Substitutions in a minibinder against ribosomal-protein-alanine N-acetyltransferase

The starting design is a 67-residue minibinder that lays two helices and a leading loop against ribosomal-protein-alanine N-acetyltransferase from Pseudomonadota. All structures here are computational predictions, and outcomes come from scoring their interfaces, not from measurement.

Target: MILETERLSLRPLAARDAERLFPLLNDPEVMAHWDVPEIDDPDLVRVIVEGQVAEADAGKAMHWTIHTLAGDEFLGACDLSEIDRWHKRAEIGFMLGRGAWGQGYALEAMRSVVGYAATLGLRRLSARTHLGNLRSDALLEKLGFEEEGLLRGHVLRDGEHRDCRLFGLLL

Starting design: QSFSSRRLSGMGLRMLIYAYRFLQRRKRQRARDGDDDEEEEEEDERVMALVKEFLAQYDENYEDYLQ

Predicted starting complex, target first:
């Protein structure tokens, strides 16, 4: 399902998009608040993307690449994951390349994804941020998410346990 | 609004677990079809080893994720 906004086209992820995504997954600033560090092996990124496509084919997730309508510029990716059709819930996520930051693209894309999730009959979305990622927290609040808790020591990265904030949105 | 971020414990961990599971499914499919693609199998094994290496940074009991 292609989603369109004022400035963006969100297109279903395809295996060939691994080449576009590698520079993002290889960037330590993009990956600073991810549970894993940046990925240096393009073959691992290719397999990650192939796995995401397979999950989407199985109905367990939906993954999009994000492009500008003007000029067809690749900006990043976003998703609905852990789709549970019985409990009618899913988790959201996104990433943008550094050149796309600061222009309201993440909020615009994710409003479209939240709206689409409602059309699927989902009743709840969840999201999790690393403690200290104030911009992602603010984005979630603008989307209508509310903080539901602190997940102490939730992530181990670089020998260091990191706390996360859990957010929820009722649709 | 300028944000880059992701959230991720599920996303980071899930993408590695799902990559590993995808490779396991592909291995089983090659066996079922009688497909003898040694180059693909060798590359898949290398990538599976990389996934295990990354997962070890999460949890010393990382193999529980690969069941």

Residues belong to the binder unless marked as the target's. On the first helix, Met15, Leu16, Ala19 and Leu23 cover a hydrophobic patch formed by target Trp34, Leu44, Val47 and Ile48, while Arg14 and Arg26 pair with target glutamates. The second helix contributes Arg46, Val47, Leu50 and Phe54. Each design is made from, and compared with, the best so far, called the template.

The first design changes Gln1 to Ser, Ser5 to Glu and Arg7 to Ser. Predicted binding is essentially unchanged, and the template stays. These loop residues at most graze the target beforehand and make no lasting contact afterwards.

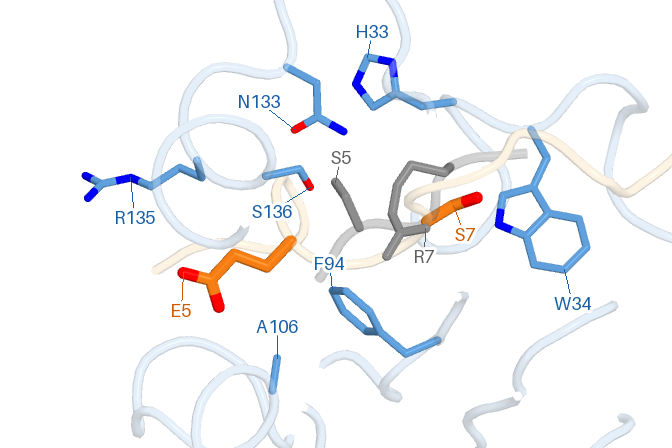
Arg7 to Ser and Ser5 to Glu near target Phe94 and Ser136, with old side chains gray, new ones orange and target residues blue. Throughout, dashed lines are the polar contacts of just the one model drawn; some don't hold up in repeat predictions, and the text doesn't count them.

With Phe3 to Leu, Arg14 to Glu and Met15 to Ala, predicted binding is reduced, and no reliable pose emerges. In the template, Arg14 forms salt bridges with target Glu82 and Glu91, which would probably repel a glutamate. Alanine also lacks methionine's reach toward target Trp34 and Ile48.

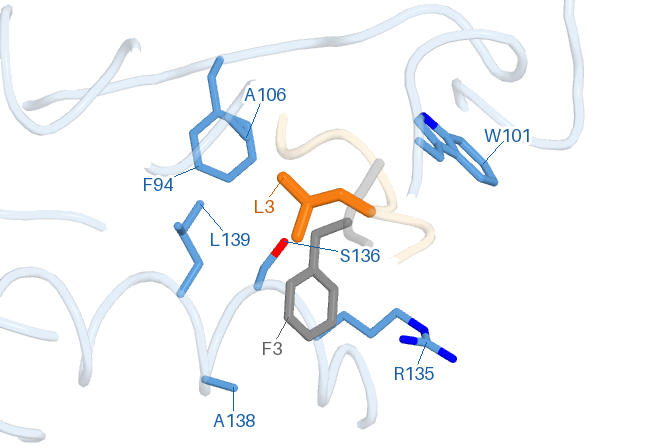
Phe3 to Leu, with target Phe94 and Trp101.

Ser9 to Glu with Leu16 to Ile is predicted to boost binding. Where the loop serine only brushed the target, Glu9 forms a salt bridge with target Arg128 and rests against target His154. Residue 16 trades target Leu44 and Ile48 for target Val36, and Gly12 and Leu13 gain backbone hydrogen bonds to target Asp35. Both substitutions enter the template.

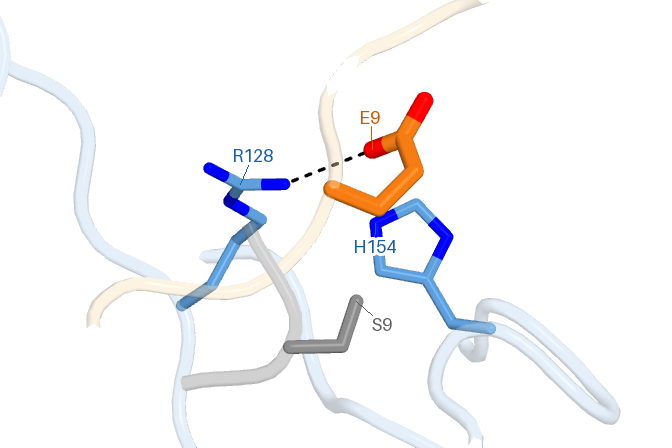
Ser9 to Glu, with target Arg128 and His154.

Arg14 to Glu returns, now with Phe54 to Tyr, and the design is far inferior by the score. It cannot be placed with confidence. Charge repulsion is again plausible, though the added hydroxyl may also disturb the second helix's contact with target Val36 and Pro37.

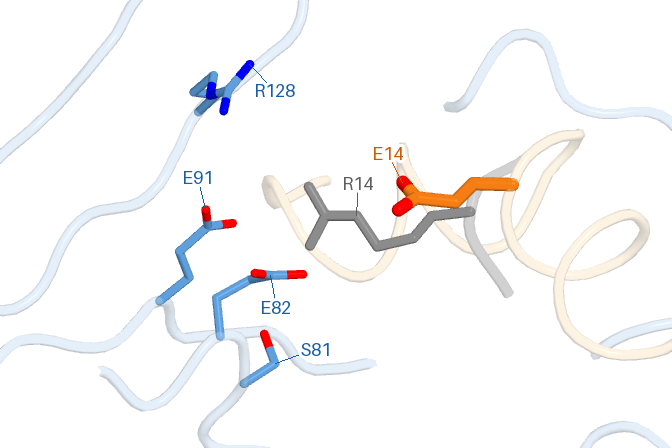
Arg14 to Glu, with target Glu82 and Glu91.

After Arg46 to Asn and Phe54 to Val, the modelled interface deteriorates. The second helix loses its salt bridges to target Asp41 and Asp43 and its packing against target Val36 and Pro37. The binder shifts, and Glu9 loses its salt bridge too.

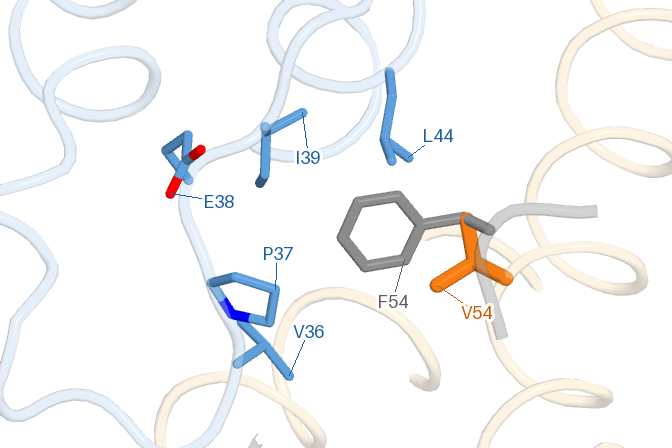
Phe54 to Val, with target Val36 and Pro37.

Arg7 to Asp with Arg46 to Ile is predicted to diminish binding greatly, leaving no trustworthy pose. Arg7 has no stable partner in the template, so the likelier cause is removing Arg46 from target Asp41 and Asp43, whose charge isoleucine cannot complement.

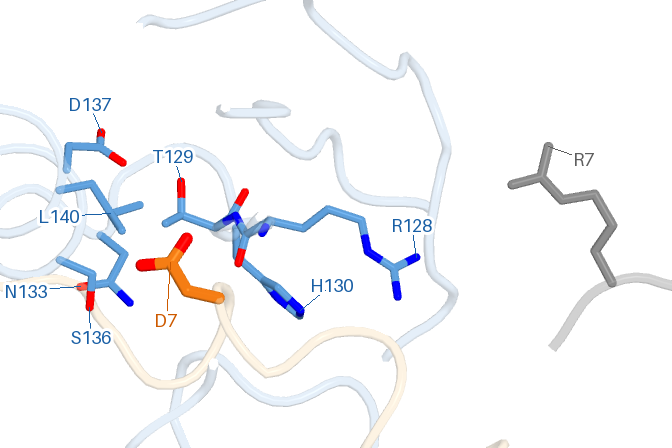
Arg7 to Asp, with target Arg128 and Asp137.

Changing Arg46 and Val47 each to Ala gives a design inferior by the score. The Arg46 salt bridges vanish, and the small Ala47 scarcely reaches the target's own Val47. The pose moves, breaking the bonds from Gly12 and Leu13 to target Asp35.

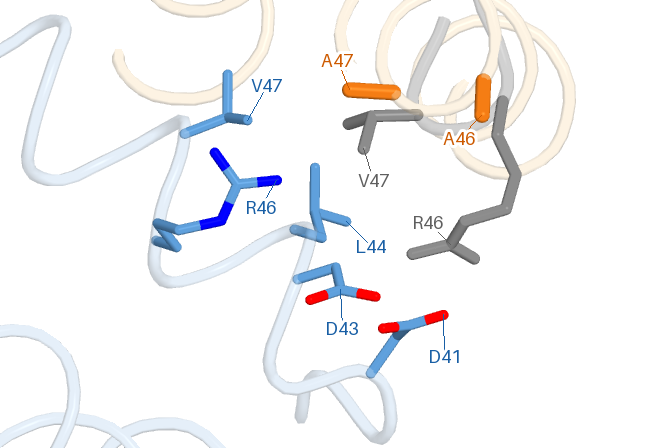
Val47 to Ala and Arg46 to Ala, with target Asp41, Asp43 and Val47.

With Leu13 to Val and Phe22 to Asn, the modelled interface deteriorates sharply. The Phe22 ring lies over target Glu50, Gly51 and Ala54, a helical surface that the small, polar asparagine fails to engage. The binder shifts, and residues 12 and 13 release target Asp35.

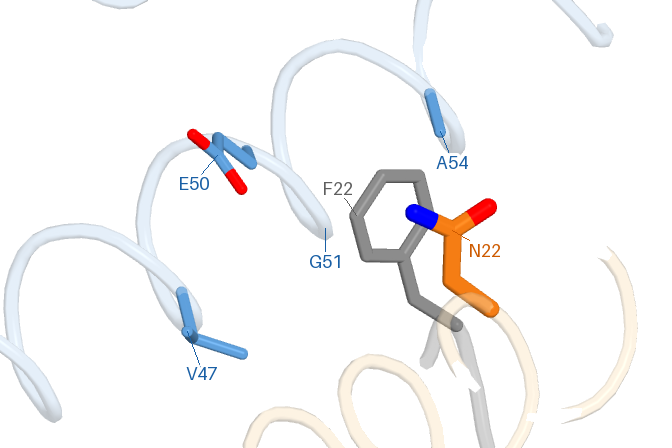
Phe22 to Asn, with target Glu50, Gly51 and Ala54.

Phe22 to Met and Leu50 to Glu greatly reduce predicted binding, and the pose becomes uncertain. Leu50 sits against target Asp41, so glutamate would bring like charges together. Flexible methionine may also be a poor replacement for a flat ring.

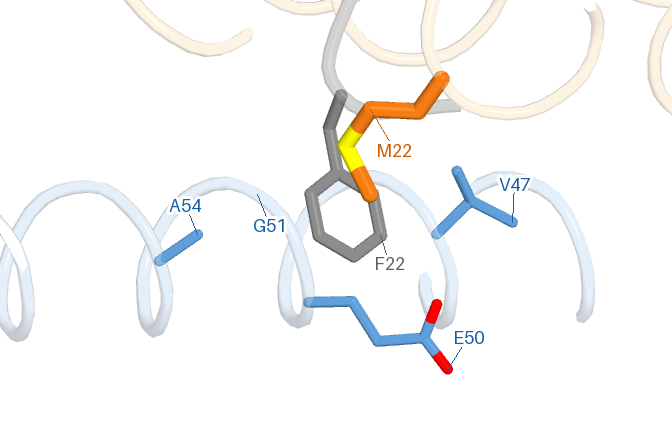
Phe22 to Met, with target Glu50, Gly51 and Ala54.

Gly12 to Leu with Met15 to Ser is far inferior by the score and yields no dependable pose. Gly12 brings its backbone close to target Asp35, perhaps leaving little room for a side chain, while serine cannot supply methionine's hydrophobic contact with target Trp34 and Ile48.

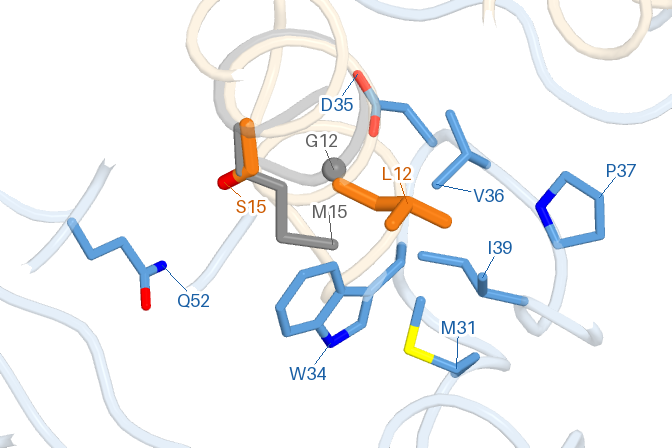
Gly12 to Leu and Met15 to Ser, with target Trp34 and Asp35.

Glu9 to Asn and Tyr58 to Asp are predicted to diminish binding. Neutral Asn9 lets go of target Arg128 and His154, and the Gly12 and Leu13 bonds to target Asp35 disappear. Residue 58 exchanges packing against target Pro37 for a hydrogen bond to the backbone of target Asp158, close to that residue's like charge.

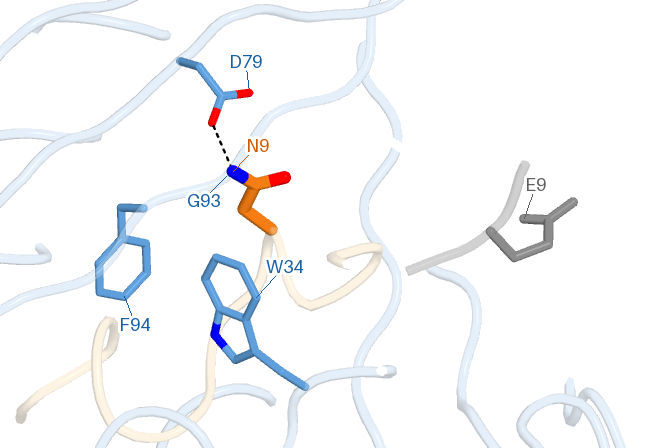
Glu9 to Asn, with target Trp34 and Phe94.

For Gly12 to Tyr, Leu13 to Gln and Tyr58 to Gln, predicted binding is greatly reduced. With no credible pose the cause is uncertain, but crowding near target Asp35 would fit both bulky replacements of Gly12.

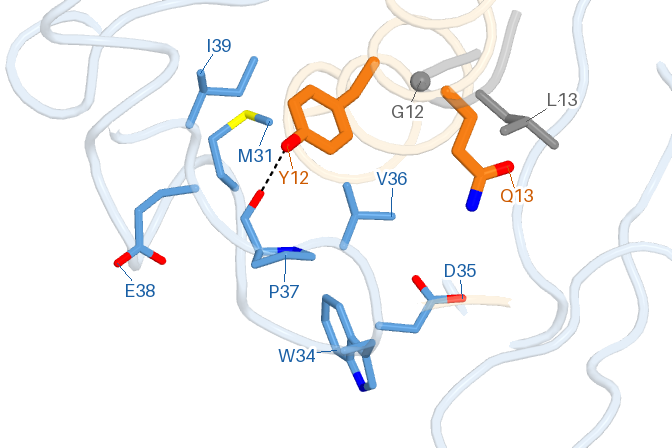
Gly12 to Tyr and Leu13 to Gln, with target Asp35 and Val36.

With Met11 to Pro and Glu40 to Ala, the modelled interface improves, and both are carried forward. Pro11 keeps methionine's contact with target Trp34, while residue 40 remains off the interface. Arg14 gains a hydrogen bond to target Ser81, but Glu9 loses its salt bridge. These contacts do not clearly explain the gain; proline may steady the start of the first helix.

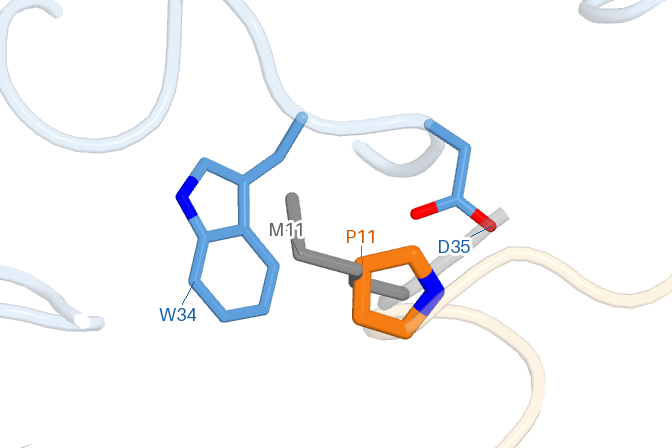
Met11 to Pro, with target Trp34 and Asp35.

Arg26 to Trp with Arg46 to Leu is far inferior by the score, and no convincing pose is found. The arginines pair with target Glu50 and with target Asp41 and Asp43, respectively. Hydrophobic replacements presumably suit these acidic sites poorly.

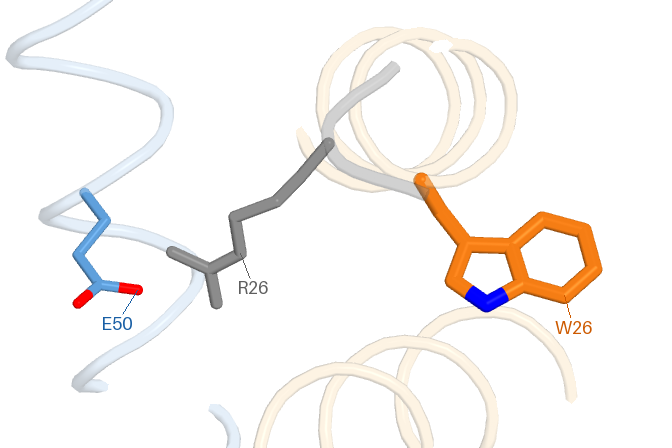
Arg26 to Trp, with target Glu50.

Glu9 to Asp, Leu23 to Gly and Leu50 to Ala are predicted to diminish binding severely. Asp9 retains a backbone hydrogen bond to target Arg128 and adds contact with target His154, so suspicion falls on the leucine substitutions. Gly23 abandons target Val47 and may loosen its helix, while Ala50 hardly reaches target Asp41.

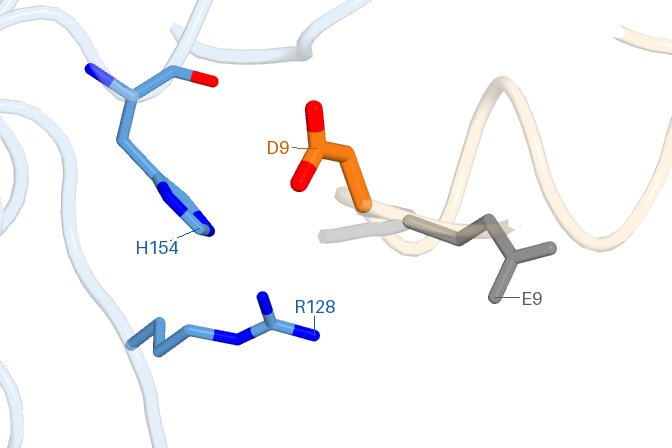
Glu9 to Asp, with target Arg128 and His154.

The design with Gln1 to Ser, Tyr58 to Leu and Glu60 to Pro is superior by the score and becomes the template. Of these, only Leu58 contacts the target, meeting its Val36 as well as its Pro37, which suggests a better hydrophobic fit. Meanwhile, Ile16 moves from target Val36 to target Ile48, and Arg14 loses its bond to target Ser81.

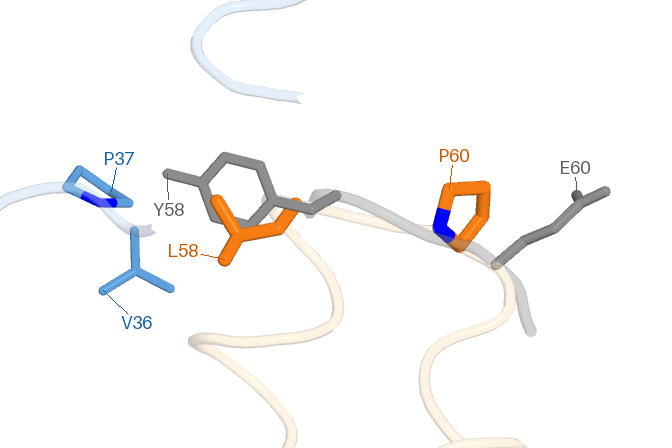
Tyr58 to Leu and Glu60 to Pro, with target Val36 and Pro37.

Following Glu9 to Asp, Ile16 to Pro and Leu50 to Trp, predicted binding is greatly reduced, and the binder's placement is unresolved. Proline well inside the first helix probably distorts it where it meets target Ile48, and tryptophan may be too large beside target Asp41.

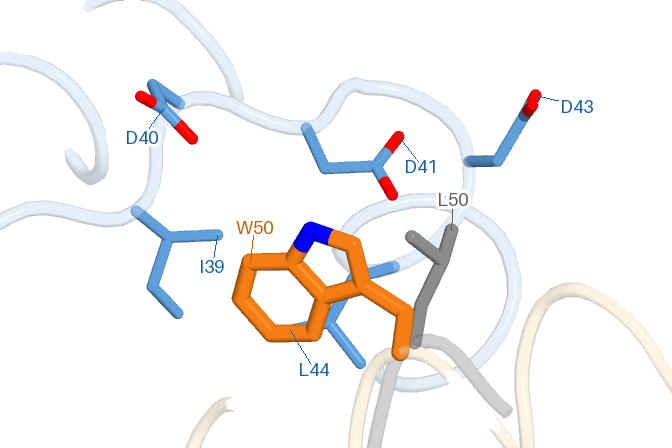
Leu50 to Trp, with target Asp41 and Leu44.

With Arg14 to Tyr, Leu23 to Met and Arg26 to Leu, the modelled interface deteriorates severely. Tyr14 hydrogen-bonds to target Glu55, apparently poor compensation for the salt bridges to target Glu82 and Glu91. In the shifted pose, residues 23 and 26 also lose target Val47 and Glu50.

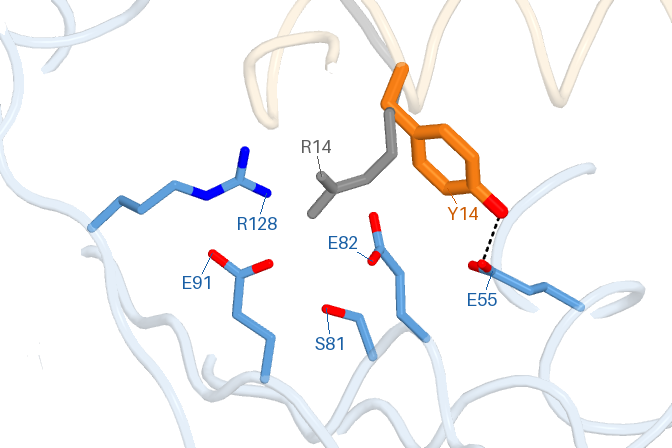
Arg14 to Tyr, with target Glu55, Glu82 and Glu91.

Ile16 to Met, Leu23 to Gln and Val51 to Tyr make a design far inferior by the score, without a reliable pose. Polar glutamine may be ill suited to target Val47, and tyrosine may crowd target Leu44, which Val51 only skims.

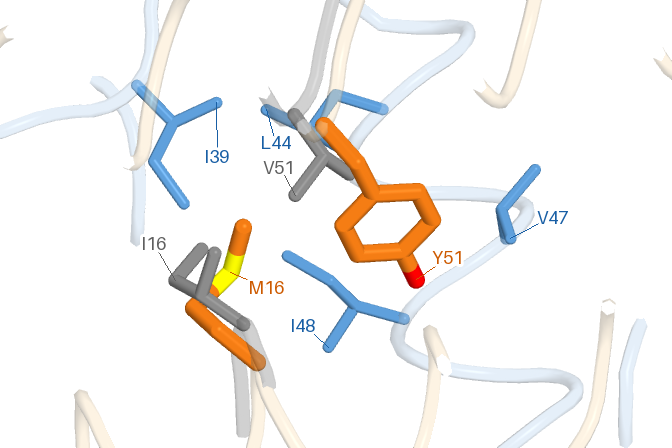
Ile16 to Met and Val51 to Tyr, with target Leu44 and Ile48.

The best design overall carries Ser1, Glu9, Pro11, Ile16, Ala40, Leu58 and Pro60. It is far superior to the start by the score, and its interface is confidently predicted.

Final design: SSFSSRRLEGPGLRMIIYAYRFLQRRKRQRARDGDDDEEAEEEDERVMALVKEFLAQLDPNYEDYLQ

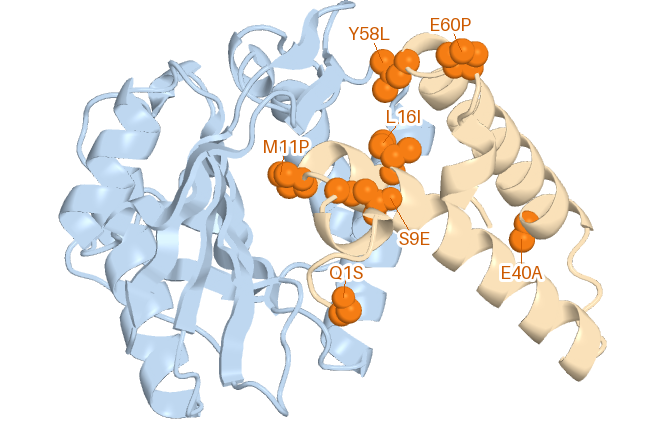
The final complex, with the target pale blue, the binder pale orange and side chains that differ from the start as orange spheres.

Because substitutions came in groups, preferences at single positions remain inferences. The predictions favor a hydrophobic face: Met15, Ile16, Ala19 and Leu23 over target Trp34, Val47 and Ile48, and an aromatic ring at 22 over target Gly51 and Ala54. On the second helix, they favor nonpolar Val47 and Leu50, with Phe54 and Leu58 covering target Val36 and Pro37.

Around that face, they favor arginines at 14 and 26 for the target's glutamates, and probably at 46, although its salt bridges are not among the final contacts. Glu9 by target Arg128, Pro11 against target Trp34 and a small Gly12 suit the stretch whose backbone meets target Asp35. The predictions argue against acids at 14 or 50, bulk at 12, proline or glycine deep in the first helix, and small or polar replacements on the hydrophobic face.